# Editing a minibinder against a Verrucomicrobium FMN-binding protein

The target was an FMN-binding protein from Verrucomicrobium.

Target sequence: MTVRFIASVASLPVAPLVCHAEVFLSLEQAQRLIFPGETLTESSVTLTERQKRQVEHASGVKVKDRHVRAWRTAGGGVFFLDTVTGKHEEITYACGIASSGQVKQIEVMKYREAYGQQVRNASWRKQFVGATVDSDLTVGGDIRHLSGATFSCSSITAGMRRLLHTHAVAFSNPSPLPATAFTVC

Starting binder sequence: NELKRRLRELIENELQPVKAFKEALFEFIANIPKYGEAGRKNRPGGEETPGDKIENILDQYVRPQVLVLIEFAEKLEAILKAMAAELQ

Folding the sequences together gives this model.
């Protein structure tokens, strides 16, 4: 009987199979955490200059790169892979936005700053769940400060405003697949 | 044909504990937030509670390892299903 097998497998040493330094979650791991059980299809876009200006105006955040790394689910969810700069170094994080336009979750995947890793705390990240384009998303307002992580909190929070408006401008529409639907050679 | 059916049944019976293991791992991940929720019930407010600290540790250090185990279980499940399909 296999009950002992399950207990034996569950007791396997869970040694760190992932490097402790800078990378905490792979892309695939972040995708599975945010959209569990769902298949994601790469749907990256490059914002037009007009779309970039729309996002900047609406979010109050500069769009440094018009290329948006994104994946879609069949249910209308969008997974974003994004990078912001903390004080001096990059922070790579993922954000899932549901078809409703609400943030489903964020995950910090890579962190290169010496300090401020508390932004990884689930207790802090939860504050973004349910956020929309109508949310203030300001540190010290609806988003709590983390002592010793001011730049990282501010950068991620600004990035979230940018991503929500990017979603509204470029991803609220159905998937752009019209050419493959009825194009017959 | 009777031998193929019995071998298929044996392989399919080995699928059950693998599926149960995978389900338990997903349930564990889904329950991590409850540690923070329980702590806040005892100490409502803005400060990090002992329950928040437990949730953060599980979320940051244990959850990634559980995801690796889920990946292994999924690969094993796929292998067993492929073996059963060869015996139909």
């Amino acid at each position: 009987m296999t009950v002992r097998f399950i207990a034996s497998v569950a007791s396997l040493p869970v040694a760190p199979l992932v490097c402790h330094a800078e990378v905490f979650l792979s892309l695939e791991q972040a995708q599975r955490l945010i959209f569990p059980g769902e298949t994601l299809t790469e749907s990256s876009v490059t914002l037009t200059e007009r779309q970039k200006r729309q996002v900047e105006h609406a979010s109050g955040v500069k769009v440094k790169d018009r290329h948006v790394r994104a994946w879609r689910t069949a249910g209308g969810g969008v997974f974003f892979l994004d990078t912001v700069t903390g004080k001096h170094e990059e922070i790579t994080y993922a954000c899932g936005i549901a078809s409703s336009g609400q943030v489903k979750q964020i995950e910090v995947m890579k962190y290169r700053e010496a300090y401020g890793q508390q932004v990884r705390n689930a207790s802090w990240r939860k504050q973004f769940v349910g956020a929309t384009v109508d949310s203030d998303l300001t540190v010290g307002g609806d988003i709590r400060h983390l002592s010793g992580a001011t730049f990282s909190c501010s950068s991620i929070t600004a990035g979230m405003r940018r991503l929500l408006h990017t979603h509204a401008v470029a991803f609220s529409n159905p998937s752009p697949l019209p050419a493959t639907a009825f194009t017959v050679c | 044909n009777e031998l193929k059916r019995r071998l298929r049944e044996l392989i399919e019976n080995e699928l059950q504990p693998v599926k149960a293991f995978k389900e338990a791992l997903f349930e564990f991940i889904a329950n991590i937030p409850k540690y923070g929720e329980a702590g806040r019930k005892n100490r409502p407010g803005g400060e990090e509670t002992p329950g928040d600290k437990i949730e953060n540790i599980l979320d940051q250090y244990v959850r990634p390892q559980v995801l690796v185990l889920i990946e292994f279980a999924e690969k094993l499940e796929a292998i067993l299903k492929a073996m059963a399909a060869e015996l139909q």

All structures and binding changes here were predicted by computation, and none was measured.

## Helix 2 and the loop before it

The first mutant, I29W+N56T, edited both binder helices. Ile29 in helix 1 had grazed target Leu33. Asn56 in helix 2 had rested against target Asn121 and hydrogen-bonded to Ser123 and the backbone of Ala122 and Ser123. After these edits, the binder was predicted to hold the target far more loosely than the running best, then the starting design. It could not be placed reliably. Threonine probably could not reproduce the amide's bonds, though neither edit was isolated.

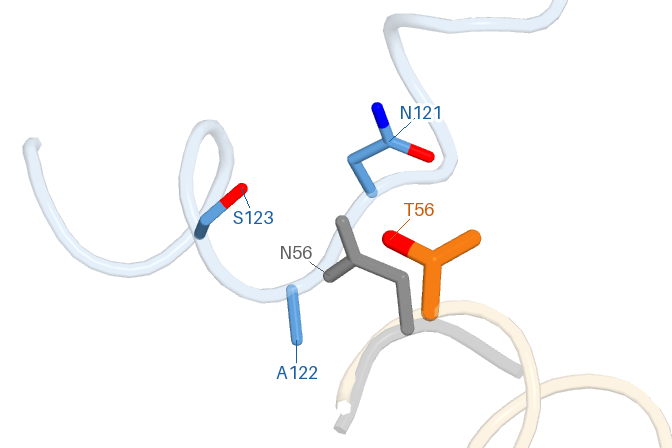
N56T beside target Asn121, Ala122 and Ser123, with the old side chain gray, the new one orange and target residues blue. Each close-up shows one of several predicted models, with close polar atoms joined by dashes; the text goes by what most predictions agree on, which may be fewer bonds.

N56L replaced the same hydrogen-bonding asparagine on its own. Computed binding showed a large loss relative to the running best, and no dependable complex emerged. Leucine is similar in size but nonpolar, which suggested that the hydrogen bonds mattered.

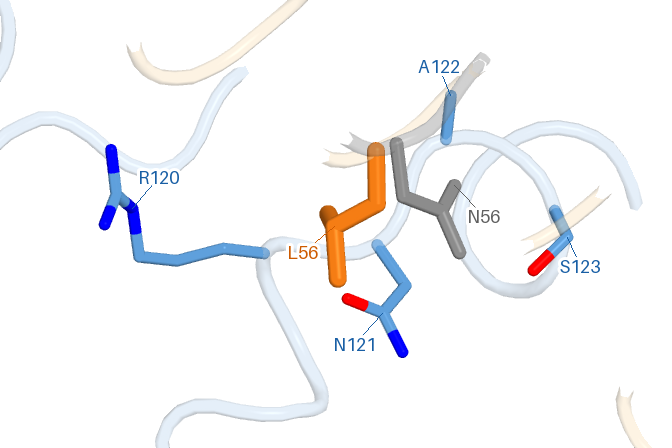
N56L beside target Arg120, Asn121, Ala122 and Ser123.

E55D shortened a helix 2 glutamate that had lain against target Ala122 and formed a salt bridge with Lys126. Predicted recognition of the target was poorer than in the running best, with uncertain placement. Since the charge was kept, lost reach was the likely cause.

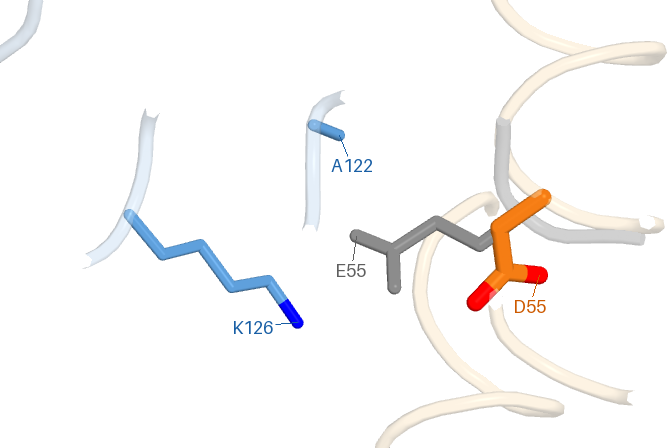
E55D beside target Ala122 and Lys126.

E48T changed a loop residue that had brushed target Asn121 and Ser123. The modelled binder held on more loosely than the running best. Thr48 made no lasting contact, and binder Phe21 and Pro64 lost their packing against target Ile6 and Leu25, respectively. The negative charge may have been useful here.

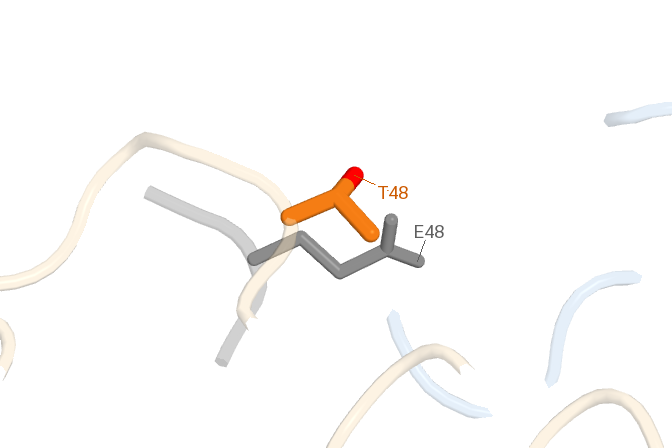
E48T, with no target residue near enough to draw.

E14K+R63E reversed two charges. Glu14 in helix 1 had skimmed target Thr2, while Arg63 in helix 2 had leaned on target Leu33 and paired with Glu107, close to the positive Arg125. The predicted result was a large loss of binding relative to the running best, with no trustworthy arrangement. Binder Glu63 may have repelled target Glu107, although E14K could also have contributed.

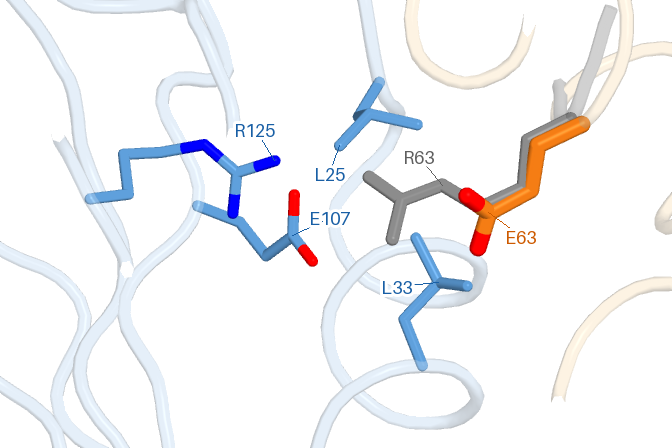
R63E among target Leu25, Leu33, Glu107 and Arg125.

E71W enlarged a helix 2 residue that had lightly touched target Gln29 and Arg32. Computed recognition was poorer than in the running best, and the binding geometry was unresolved. A bulky aromatic ring may have suited these polar neighbours less than an acid did.

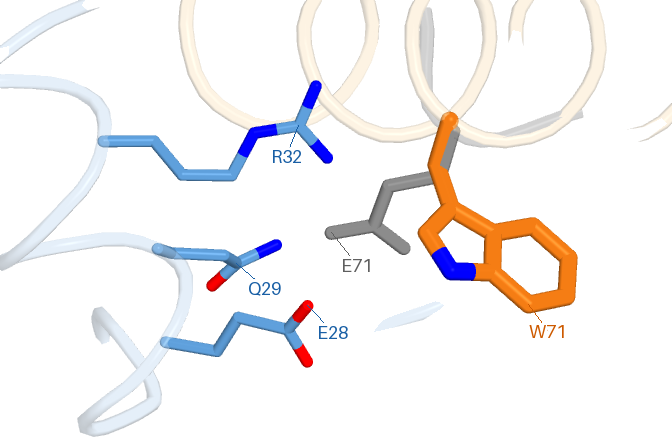
E71W near target Glu28, Gln29 and Arg32.

E48L+R63H replaced the loop glutamate near target Asn121 and Ser123, along with the arginine bridging to target Glu107. The binder was expected to hold on far more loosely than the running best. Its contacts could not be assigned. Histidine, shorter and mostly neutral, probably could not keep the salt bridge, but the loop also lost an acid.

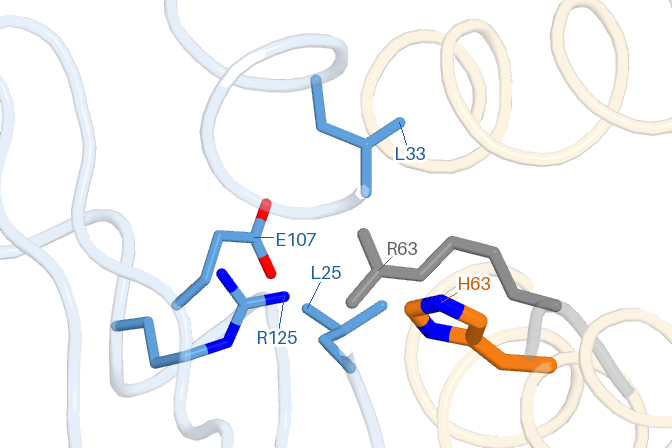
R63H among target Leu25, Leu33, Glu107 and Arg125.

R63F+Q65L changed that arginine again, plus Gln65 in helix 2, which had faint contact with target Val14 and Leu17. Modelled binding fell far below the running best, and no reliable placement was found. Nonpolar surface apparently could not stand in for the pairing with target Glu107, though the two effects were not separated.

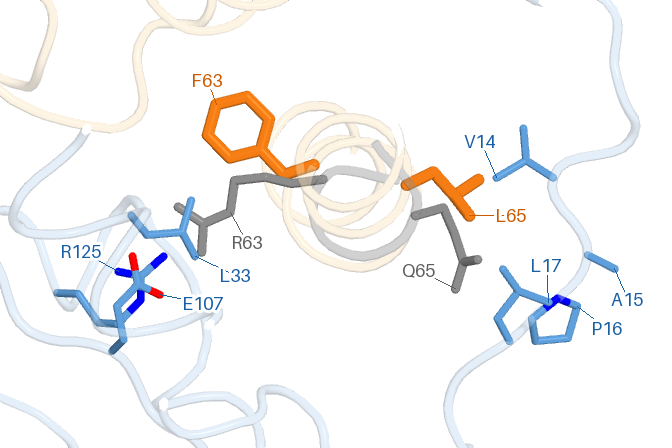
R63F+Q65L near target Val14, Leu17, Leu33, Glu107 and Arg125.

N56V removed the amide bonded to target Ala122 and Ser123. Predicted recognition was far poorer than in the running best, with no well-defined complex. Like threonine and leucine, valine lacks asparagine's amide, which plausibly anchored the binder to the target backbone.

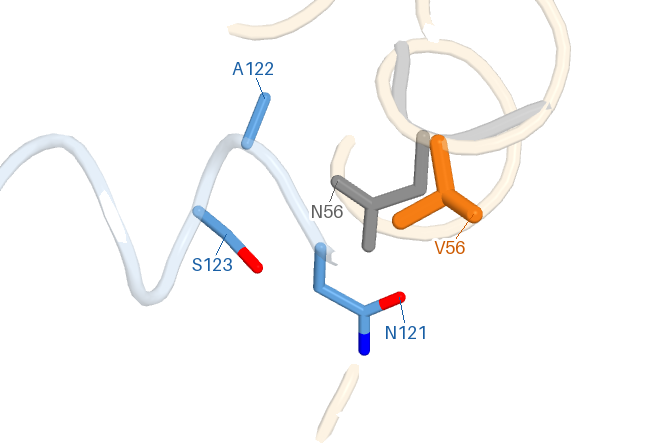
N56V beside target Asn121, Ala122 and Ser123.

## Facing target Arg120 and Arg32

Q60G removed a helix 2 side chain that had pressed against target Arg120 and hydrogen-bonded to Asn121. After this edit, the binder was predicted to hold on more tightly than the running best, and Q60G was carried forward. Gly60 kept only the existing backbone hydrogen bond to target Arg120. The binder shifted, and its Phe21 and Pro64 left target Ile6 and Leu25. These lost contacts did not explain the gain.

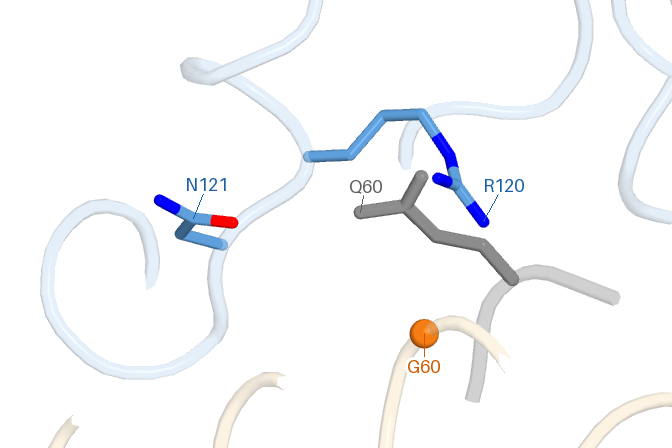
Q60G beside target Arg120 and Asn121.

E23A+G60L changed Glu23 in helix 1, which had no persistent target contact, and the glycine bonded to target Arg120. Computed binding showed a loss relative to the running best. The binder moved, Leu60 lay against Arg120 without the backbone bond, and Ala23 stayed out of contact. Either edit could have been responsible.

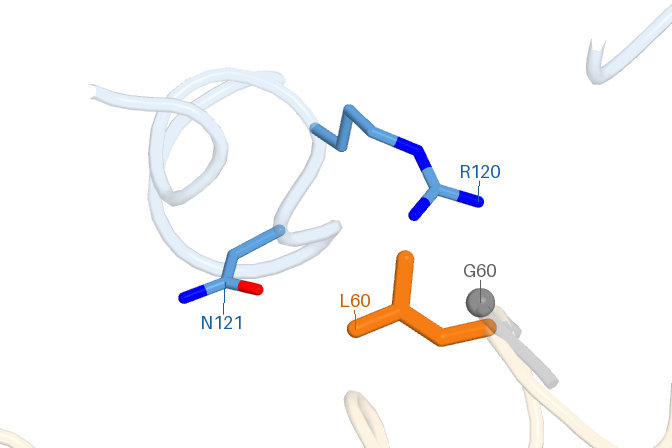
G60L beside target Arg120 and Asn121.

E14Q+E74W altered binder Glu14, by then without a stable contact, and Glu74 in helix 2, which had formed a salt bridge with target Arg32. Modelled recognition was far poorer than in the running best, and the binder's position was uncertain. Losing the bridge seemed the likelier cause, though it was not tested alone here.

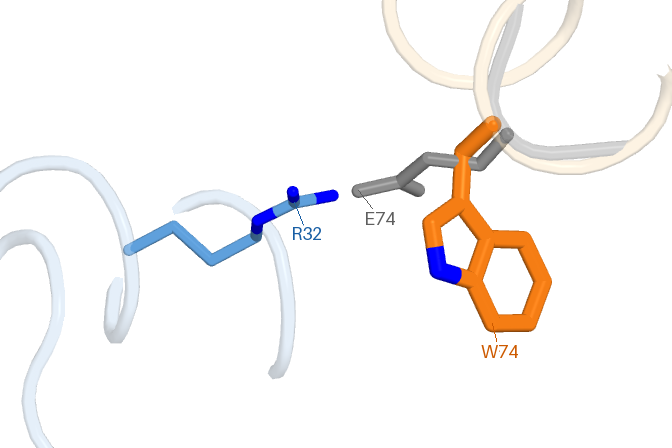
E74W beside target Arg32.

I57Y+E74D changed Ile57, a helix 2 residue with no regular target partner, and shortened the acid paired with target Arg32. The predicted hold was tighter than that of the running best, so both edits joined Q60G. Asp74 kept the bridge, while Tyr57 found no partner. The binder shifted, bringing its Lys22 near the like-charged Arg32. It may have seated better overall, but neither edit could be credited alone.

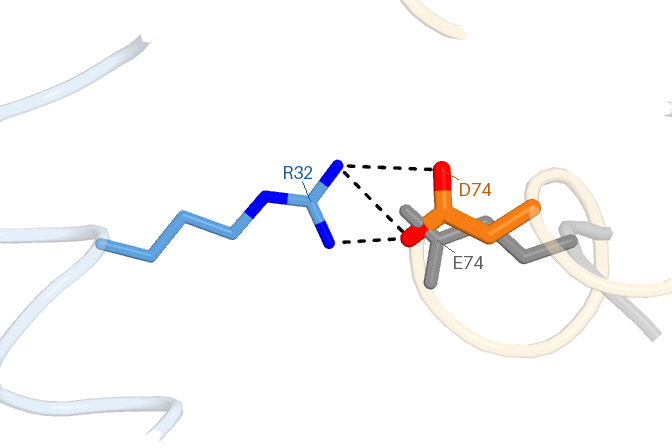
E74D beside target Arg32.

## The loop and the charged side of helix 2

E48S+E55N neutralised two binder acids. Glu48 had grazed target Asn121, and Glu55 had contacted target Ala122 and bridged to Lys126. The computed result was a large loss of binding against the running best. In the shifted complex, Ser48 had no stable contact and Asn55 only brushed Ala122. Together with E55D, this suggested that position 55 needed both charge and length, though E48S may have added to the loss.

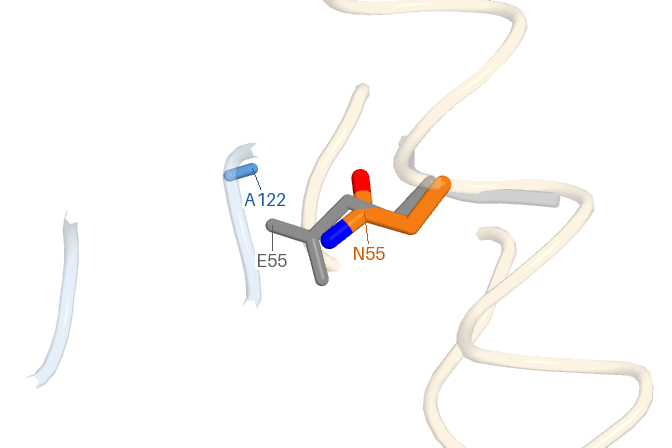
E55N beside target Ala122.

G46Q+D59F changed a loop glycine with a backbone hydrogen bond to target Arg144, and a helix 2 aspartate that had touched target Ala122 and paired with Arg125. Predicted recognition was far poorer than in the running best, and no credible arrangement emerged. The lost salt bridge, a less flexible loop, or both could have been the cause.

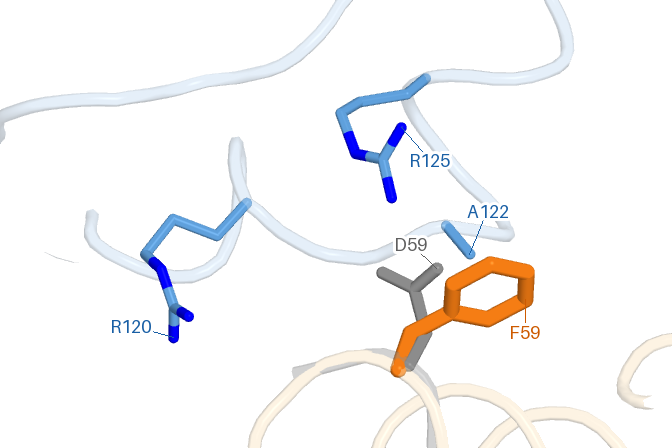
D59F near target Arg120, Ala122 and Arg125.

G60E+R63A replaced the glycine bonded to target Arg120 and the arginine spanning target Leu33 and Glu107. The modelled binder held on far more loosely than the running best and could not be positioned with confidence. Every mutant lacking Arg63 had fared similarly, which pointed to that residue, although each carried a second edit.

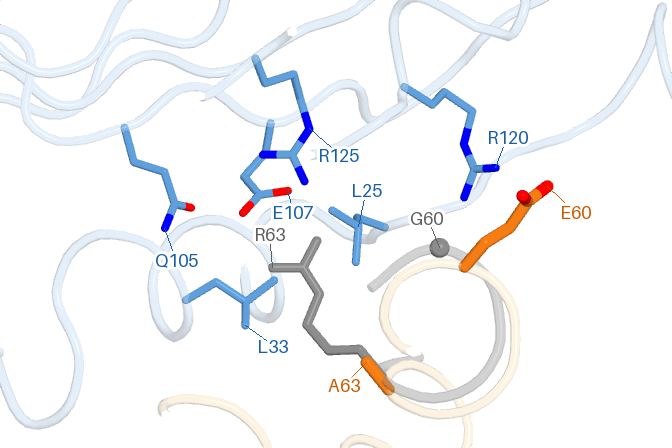
G60E+R63A near target Leu33, Glu107, Arg120 and Arg125.

D74S removed the acid paired with target Arg32. Predicted binding showed a loss relative to the running best. Ser74 made no lasting contact, and binder Lys22 no longer sat near Arg32. The salt bridge was apparently worth more than relief from that repulsion.

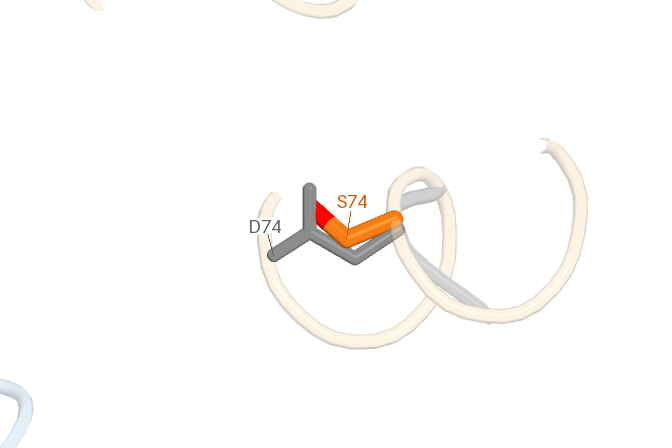
D74S, with no target residue near enough to draw.

E48D+G60L shortened the loop acid that had skimmed target Asn121 and replaced the glycine bonded to target Arg120. Computed recognition improved over the running best, and both edits were kept. The binder shifted: Asp48 hydrogen-bonded to target Ser123 and bridged to Arg144, while Leu60 rested on target Arg120. Binder Glu37 gained a backbone hydrogen bond to target Lys126, and binder Arg40 no longer sat near that positive charge. Because G60L had earlier been part of a loss, Asp48 was the likelier contributor, but neither edit was tested alone.

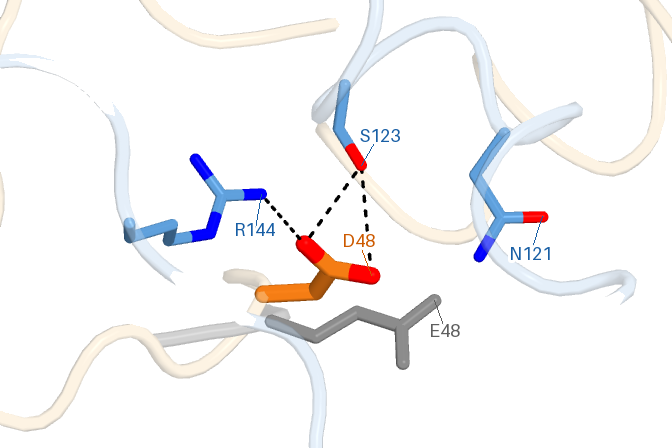
E48D beside target Asn121, Ser123 and Arg144.

## The whole interface

The best design overall carried E48D+I57Y+Q60L+E74D relative to the start. It was predicted to bind far better than the starting design, with moderate confidence in the modelled interface.

Final binder sequence: NELKRRLRELIENELQPVKAFKEALFEFIANIPKYGEAGRKNRPGGEDTPGDKIENYLDLYVRPQVLVLIEFADKLEAILKAMAAELQ

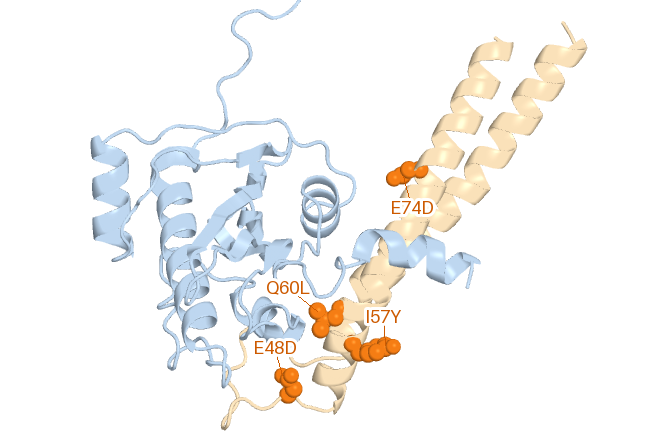
The final complex, with the target pale blue, the binder pale orange and side chains differing from the start as orange spheres.

The predictions favored a largely polar helix 2 matched to the target's charges. Single edits supported asparagine at binder position 56 for target Ala122 and Ser123, glutamate at 55 to reach target Lys126, and an acid at 74 for target Arg32. Paired edits suggested arginine at 63 for target Glu107 and Leu33, aspartate at 59 for target Arg125, and a loop with Gly46 and Asp48 for target Arg144. Binder Leu67, never edited, lay against target Gln29 and Leu33, and binder Glu71 ended up hydrogen-bonded to Gln29. Position 60 accepted glycine, or leucine depending on the surrounding edits.

The predictions disfavored replacing the binder's Asn56 or Arg63, shortening Glu55, removing the charge at 48 or 74, and exchanging interface acids for large aromatic residues.